# Mutating a nanobody against a DUF4160 protein

The target is a DUF4160 domain-containing protein from a Rhodospirillaceae bacterium.

Target sequence: MPRINDARQGIEISIFFGDHDPPYVHIYDAGQKAKVDIASGEIIEGRLSRSGYKKVTAWLDRNREFAMTKWDEFCR

Starting nanobody binder, numbered sequentially along the chain: QVQLVESGGGLVQAEGSLRLSCLVSGDISKSYYLGWYRQAPGKQREFVARINKSDRAYYADSVRGRFTISKDNSKKTLYLQMGSLQPEDTAVYYCRLLSPKGYWGQGTQVTVSS

Modelled complex:
Amino acid sequence: MPRINDARQGIEISIFFGDHDPPYVHIYDAGQKAKVDIASGEIIEGRLSRSGYKKVTAWLDRNREFAMTKWDEFCR
Amino acid sequence: QVQLVESGGGLVQAEGSLRLSCLVSGDISKSYYLGWYRQAPGKQREFVARINKSDRAYYADSVRGRFTISKDNSKKTLYLQMGSLQPEDTAVYYCRLLSPKGYWGQGTQVTVSS
């Protein structure tokens, strides 16, 4: 339900209903979980490998507005 | 090229107030995200507040009830009214749009003395 990225990108990026600010995405990659602030791109909880974090940063740099739109839709 | 200039920081006593401003070089009326972050020495940068294009405001728990975010579209300016300031609010404050990671202004220093 909550994944917002293309499955072919090799990393799961999700937004759940009813989460509290700051706006963040849940990341699942290679057995690791993290929360990454959408606007800043910084890890606010959990951890990612160097390569996992690079994938998230690249995705956010291209999709930050889309992710914010989904946050506001799901977490009014 | 959108640019951000933070101002209004300074030295203030505990329980005091400050109003920060962020001047944006572009139109802000349609922005989904205008926000404030802060970074204290030796700490990770943290979210403070944001306002969306419908003027709905959101706050970190640590500042809720003490800080008020607002904007003035005609002046292209984002504001942070900070009240009941405590020494723990001491930090460099940055405004933020949905720009790429690593795109930060110089910030404005807020120092709250006890």
């Amino acid at each position: 339900m909550p994944r917002i990225n293309d499955a072919r990108q090799g990393i799961e990026i999700s937004i759940f209903f009813g989460d509290h600010d700051p706006p963040y995405v849940h990341i699942y990659d290679a057995g690791q979980k993290a929360k990454v602030d959408i606007a800043s791109g910084e890890i606010i909880e959990g951890r990612l490998s160097r390569s996992g974090y690079k994938k998230v940063t690249a995705w956010l740099d291209r999709n930050r507005e889309f992710a914010m739109t989904k946050w506001d839709e799901f977490c009014r | 090229q959108v640019q951000l200039v933070e101002s209004g920081g300074g030295l203030v006593q505990a329980e005091g107030s400050l109003r920060l401003s962020c001047l944006v070089s572009g139109d802000i009326s349609k922005s989904y995200y205008l926000g404030w972050y802060r970074q204290a020495p030796g700490k990770q940068r943290e979210f403070v507040a944001r306002i969306n294009k419908s003027d709905r405001a959101y706050y970190a728990d640590s500042v809720r009830g003490r800080f008020t975010i607002s904007k003035d579209n005609s002046k292209k300016t984002l504001y942070l009214q900070m009240g009941s300031l405590q020494p723990e609010d001491t930090a460099v404050y940055y405004c933020r749009l949905l720009s790429p990671k690593g795109y930060w202004g110089q910030g404005t220093q807020v120092t709250v003395s006890s």

All structures and binding effects described here come from computation, not from measurement.

## Trial 1

Does Y32->K in the binder's CDR1 strengthen or weaken the complex with the target?

It is predicted to weaken it. The tyrosine rests against the target's helical E65. Lysine could in principle pair with that glutamate, but the variant has no reliable pose, which suggests that charge cannot replace the ring here. The starting design remains the running best.

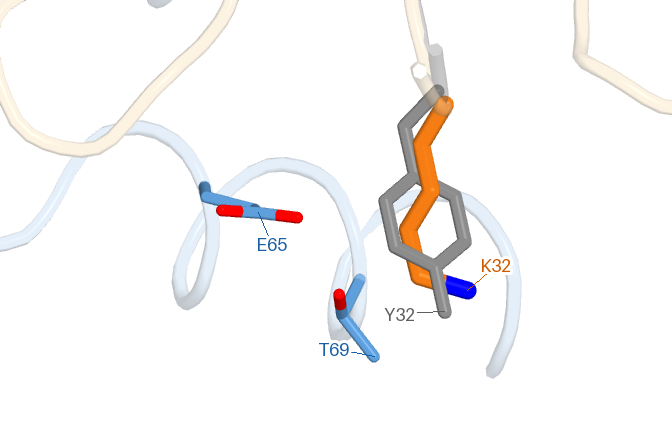
Y32->K near the target's E65 and T69, with the old side chain gray, the new one orange and target residues blue. The close-ups each come from a single predicted structure, whose polar contacts are dashed; the description keeps to bonds found in a majority of the models.

## Trial 2

Does N52->R in CDR2 strengthen binding to the target?

No, predicted binding gets much weaker. The asparagine only grazes the target's D72, and with arginine the binder finds no dependable placement. An opposite charge nearby is evidently not enough, and the contacts do not explain so large a loss.

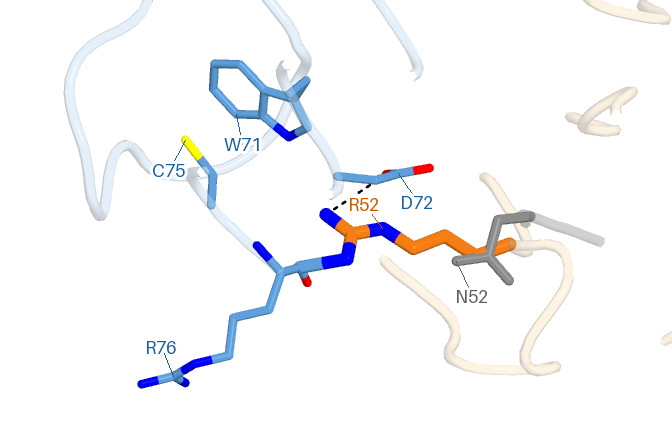
N52->R with the target's W71, D72, C75 and R76.

## Trial 3

What's the likely effect of P100->L in CDR3?

Likely a loss in binding. Proline brushes the target's D61 and R64, while leucine brushes only R64. The binder's neighbouring S99 also loses its backbone hydrogen bond to that arginine, so replacing the rigid proline may alter how the loop lies.

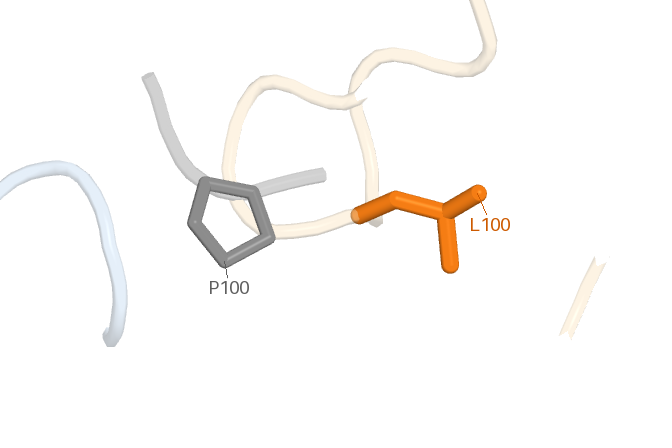
P100->L, with the old binder laid onto the new pose.

## Trial 4

Tighter or looser binding after N52->S?

Much looser, by prediction. Serine keeps this CDR2 position polar but shortens its reach toward the target's D72, and no credible pose emerges. Both a longer and a shorter side chain fare badly in the starting design, so asparagine may matter more than its faint contact implies.

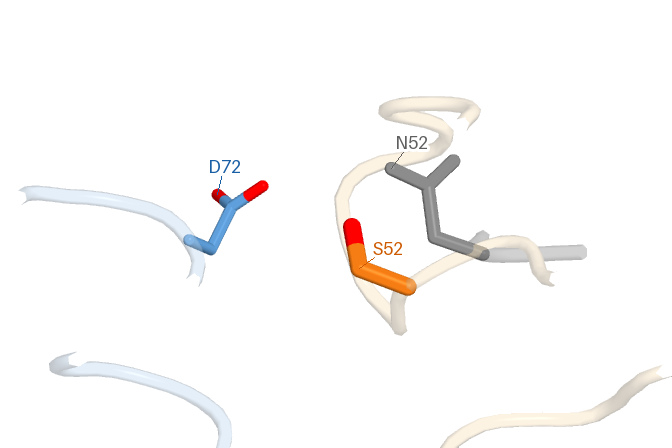
N52->S beside the target's D72.

## Trial 5

Does Y33->W in CDR1 strengthen or weaken the complex?

It weakens the modelled complex greatly. The tyrosine nestles against the target's P23, A39 and M68, a largely nonpolar patch. Tryptophan is also aromatic, yet gives no settled pose. Its larger ring, which lacks the hydroxyl, may not fit the same space.

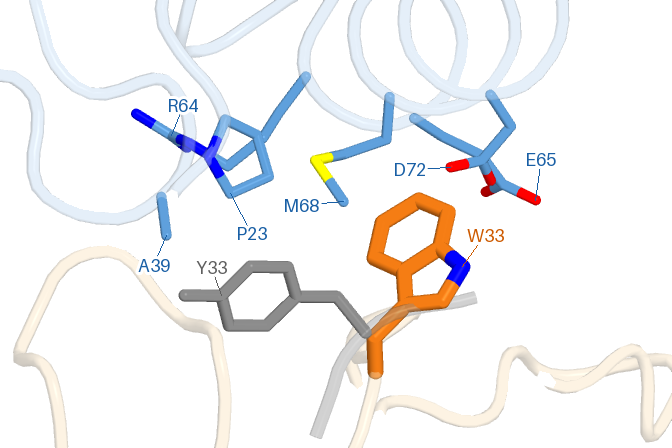
Y33->W among the target's P23, A39, R64, E65, M68 and D72.

## Trial 6

Does Y33->R + Y58->L + S99->Y strengthen binding?

No, binding is expected to get much weaker. The mutations remove the CDR1 ring from the nonpolar patch and the CDR2 ring from the target's D21. They also add bulk in CDR3, where the backbone bonds to the target's R64. The resulting pose is unreliable, and no single mutation can be blamed.

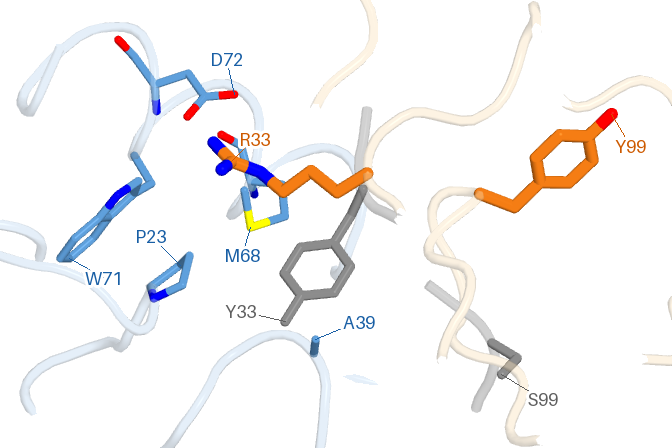
Y33->R and S99->Y laid onto the earlier design's pose, with the target's P23, A39, M68, W71 and D72.

## Trial 7

What's the likely effect of P100->R in CDR3?

Likely a gain in binding. Unlike proline, which grazes the target's D61 and R64, arginine makes no lasting contact. However, the binder's Y32 now also lies against the target's R64 and M68 and hydrogen-bonds to the backbone of E65. The binder's Y33, R96 and L98 give up some packing. The benefit therefore seems indirect, perhaps a reseating of the loops. This variant becomes the running best.

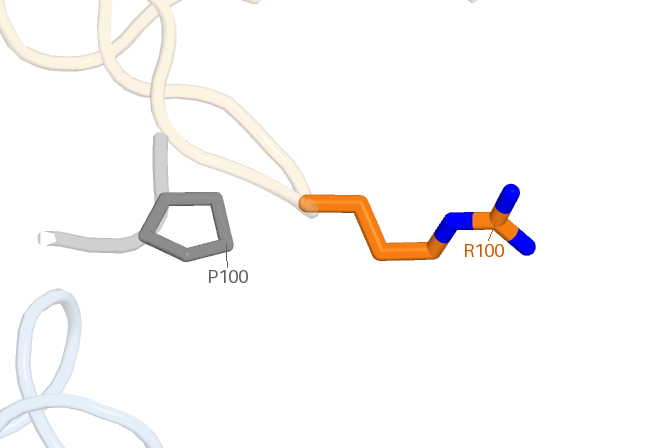
P100->R, with the old binder laid onto the new pose.

## Trial 8

Tighter or looser binding after Y32->K + N52->R + R96->W?

Neither, really, in the prediction. Lysine drops the contacts Y32 makes with the target's helix, while R52, unlike the asparagine, forms a salt bridge with the target's D72. In CDR3, R96 hydrogen-bonds to the backbone of the target's A39 but sits near the like-charged R64. Tryptophan instead covers A39 and M68.

The binder's Y33 gains a hydrogen bond to the target's D72, and its R45 loses a salt bridge to E42. Gains and losses appear to cancel, even though two of these mutations hurt the starting design individually. The running best is unchanged.

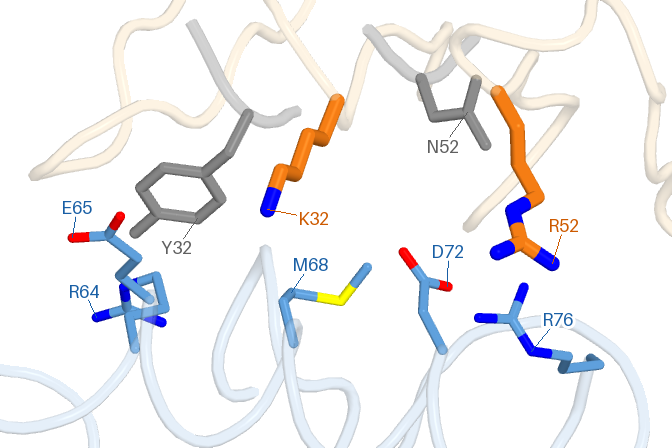
Y32->K and N52->R with the target's R64, E65, M68, D72 and R76.

## Trial 9

Does Y32->L + R56->V + L98->G strengthen or weaken the complex?

It is computed to weaken it sharply. L32 still lies along the target's helix but loses the hydrogen bond to E65, and V56 in CDR2 gives up a faint contact with R76. Glycine removes a CDR3 side chain that leans on the target's A39 and R64. The binder shifts, and its framework Y37 and Q44 lose contacts with the target's D37, S40 and I43. The missing leucine is a plausible cause, but is not tested alone.

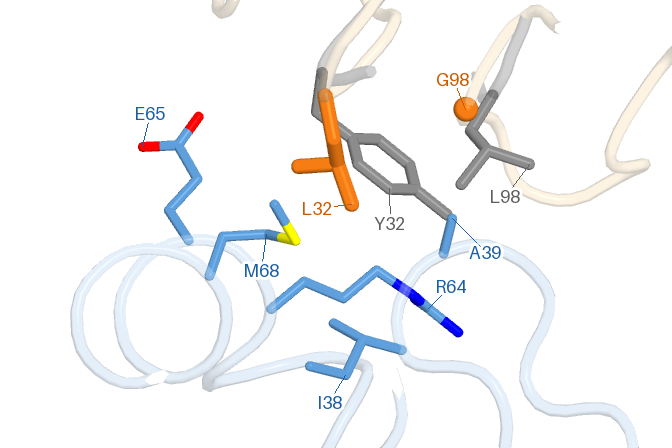
Y32->L and L98->G near the target's I38, A39, R64, E65 and M68, with the old binder laid onto the new pose.

## Trial 10

Does R50->L + R96->W + S99->R strengthen binding?

Yes, it strengthens predicted binding. In CDR2, position 50 trades salt bridges with the target's D21 and D72 for nonpolar contact with W71, while still touching P23. W96 covers the target's A39 and M68 and removes the positive charge beside R64. R99 only skims the target's E65, where serine has no steady partner.

The pose moves: the binder's Y33 hydrogen-bonds to the target's D72, its Y37 reaches A39, and its Y32 lets go of R64 and E65. Hydrophobic side chains seem to suit this central surface better than arginines, though the credit belongs to the set. All three join R100 in the new running best.

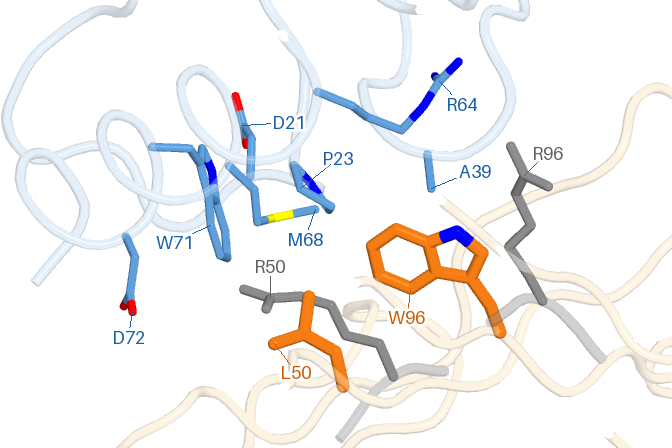
R50->L and R96->W with the target's D21, P23, A39, R64, M68, W71 and D72.

## Trial 11

What's the likely effect of Y33->E + L50->E + K53->E?

Likely a large loss in binding, with no trustworthy pose. Y33 touches the target's M68 and bonds to D72, L50 meets P23 and W71, and K53 in CDR2 forms a salt bridge with E65. Glutamates probably both spoil the packing and repel the target's acidic helix, though their separate shares are unknown.

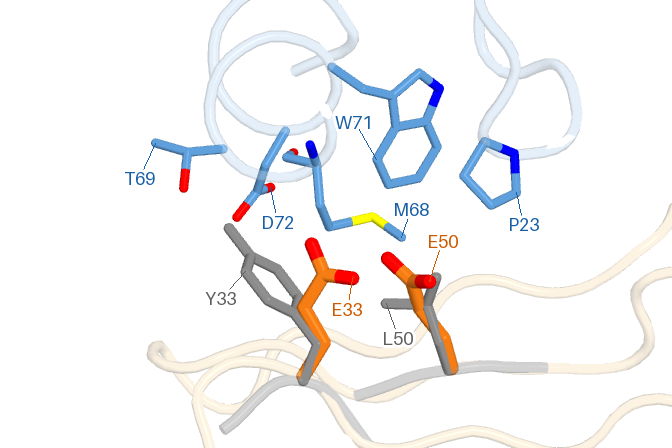
Y33->E and L50->E laid onto the earlier design's pose, with the target's P23, M68, T69, W71 and D72.

## Trial 12

Tighter or looser binding after N52->D + R99->H + G102->L?

Far looser, as modelled. In the running best, N52 hydrogen-bonds to the target's D72. Aspartate gains a salt bridge with R76 but puts a negative charge beside D72, and the binder's Y58 loses its own bond to D72. In CDR3, H99 skims the target's E65 as arginine does, and L102 adds packing against A39 and R64. The disruption around D72 may outweigh these new contacts.

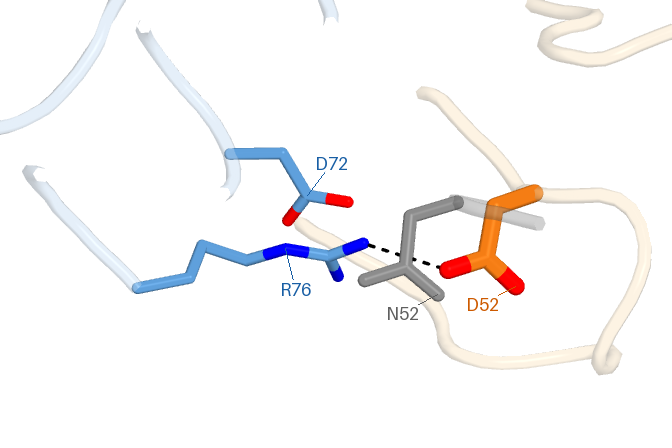
N52->D with the target's D72 and R76.

## Trial 13

Does W96->R in CDR3 strengthen or weaken the complex?

It weakens the predicted complex severely. Restoring the original arginine takes the broad ring off the target's A39 and M68, and the binder no longer docks convincingly. This single reversal shows that the running best depends on W96, probably for its nonpolar surface and its lack of charge near the target's R64.

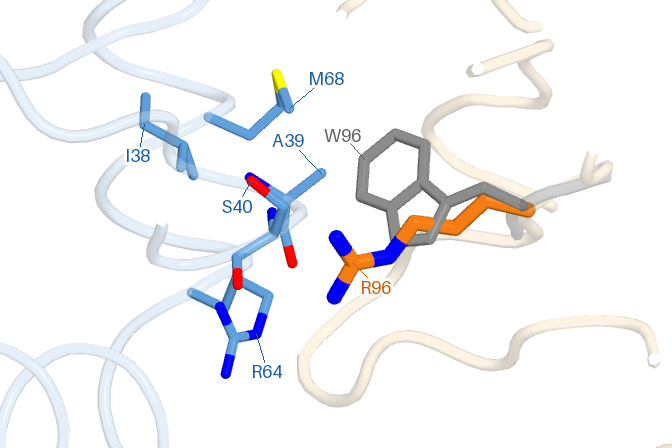
W96->R laid onto the earlier design's pose, with the target's I38, A39, S40, R64 and M68.

## Trial 14

Does L98->N in CDR3 strengthen binding?

No, computed binding gets much weaker. Leucine sits against the target's R64, E65 and M68, where even the charged residues offer carbon stems to lean on. Asparagine is similar in size but polar, and yields no clear pose, suggesting that hydrophobic contact matters here.

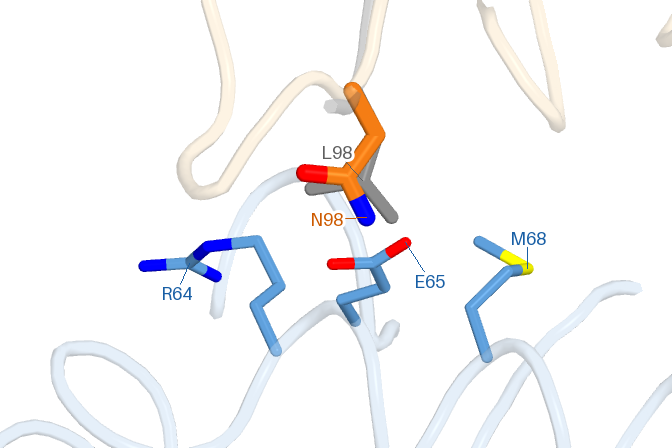
L98->N laid onto the earlier design's pose, with the target's R64, E65 and M68.

## Trial 15

What's the likely effect of L98->Y?

Likely a steep loss in binding. Tyrosine offers ample surface to the same stretch of the target's helix, yet the pose is again uncertain. Taken with the asparagine result, this suggests the site needs leucine's compact, branched shape as well as its nonpolar character.

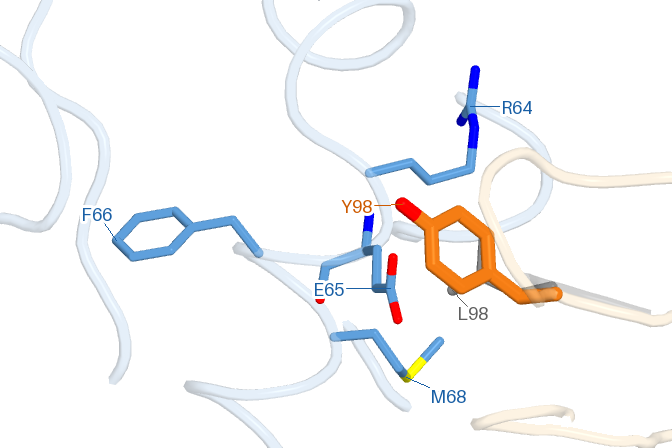
L98->Y laid onto the earlier design's pose, with the target's R64, E65, F66 and M68.

## Trial 16

Tighter or looser binding after R100->L in CDR3?

Neither, according to the prediction. Arginine only brushes the target's E65, whereas L100 hydrogen-bonds to it through the backbone. The binder's framework F47 and R64 also pick up the target's D21, with no net benefit. Leucine hurts the starting design but is tolerated here, so its effect seems to depend on context. The running best keeps R100.

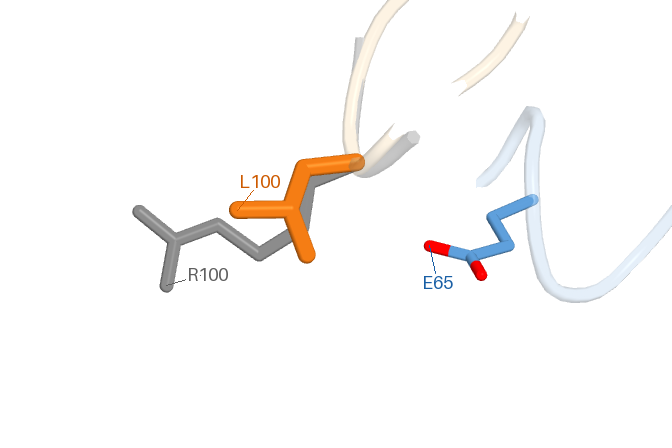
R100->L beside the target's E65.

## Trial 17

Does Y33->R in CDR1 strengthen or weaken the complex?

It is expected to weaken it considerably. Tyrosine both presses on the target's M68 and hydrogen-bonds to D72. Arginine might pair with D72, but no convincing complex forms. Since tryptophan also fares badly, the position seems to need tyrosine's particular size and hydroxyl.

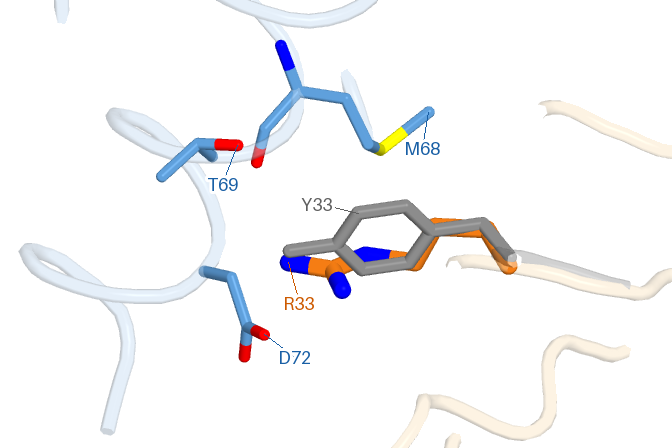
Y33->R laid onto the earlier design's pose, with the target's M68, T69 and D72.

## Trial 18

Does L50->E + R56->T + Y58->F, all in CDR2, strengthen binding?

No, predicted binding gets much weaker. E50 forms a salt bridge with the target's R76 but abandons P23 and W71. T56 removes a like charge near R76 and gains no steady contact. F58 moves from the target's W71 to R76 and, lacking a hydroxyl, cannot bond to D72. The binder's K53 also loses its salt bridge with E65. Better charge matching at R76 apparently cannot repay these losses.

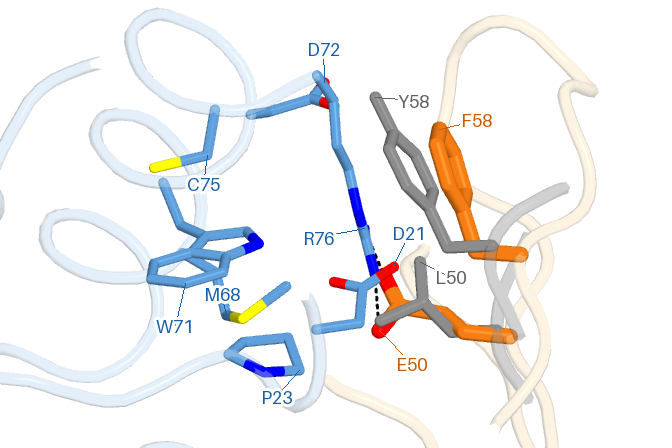
Y58->F and L50->E with the target's D21, P23, M68, W71, D72, C75 and R76.

## Trial 19

What's the likely effect of S54->T in CDR2?

Likely no real change in binding. Serine just grazes the target's R76, and threonine makes no lasting contact. An extra methyl group at the rim probably matters little, and the running best keeps its serine.

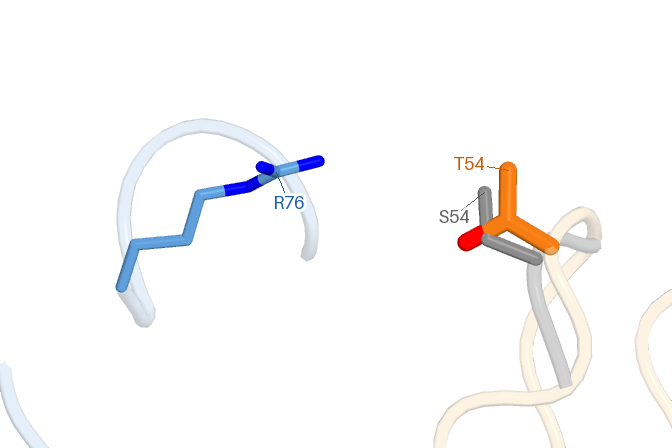
S54->T near the target's R76.

## What this target wants from a binder

The best design overall comes from trial 10 and carries R50->L + R96->W + S99->R + P100->R. Its modelled interface is confident, and it is predicted to bind far better than the start.

Final sequence: QVQLVESGGGLVQAEGSLRLSCLVSGDISKSYYLGWYRQAPGKQREFVALINKSDRAYYADSVRGRFTISKDNSKKTLYLQMGSLQPEDTAVYYCWLLRRKGYWGQGTQVTVSS

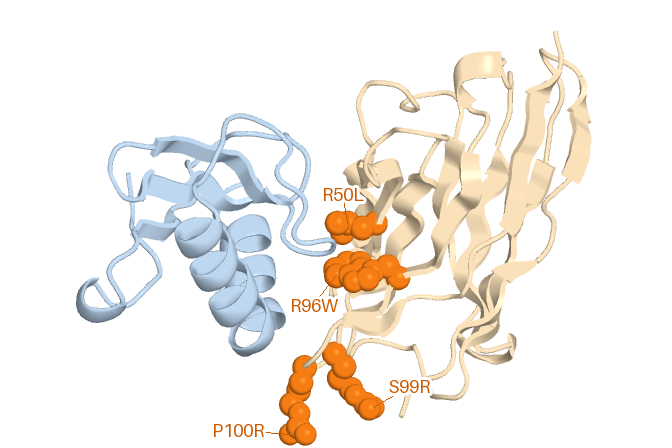
The final complex, with the target pale blue, the binder pale orange and the side chains that differ from the start as orange spheres.

The predictions favor a hydrophobic centre, with the binder's W96 over the target's A39 and M68 and its L98 against R64, E65 and M68. The binder's L50 extends this onto the target's P23 and W71, though it is never tested alone.

Around that centre, they favor neutral hydrogen-bond donors for the target's D72, supplied by the binder's Y33, N52 and Y58, and a positive K53 facing the target's E65. The framework's Y37, Q44, F47 and W104 hold the target's D37 strand and nearby loops. Binder positions 54 and 100 show some latitude in the final design.

The predictions argue against replacing Y33, restoring arginine at 96, putting a polar or bulky residue at 98, or bringing acidic side chains near the target's E65 and D72. They also discourage giving up central packing or hydrogen bonds for a salt bridge to the target's R76.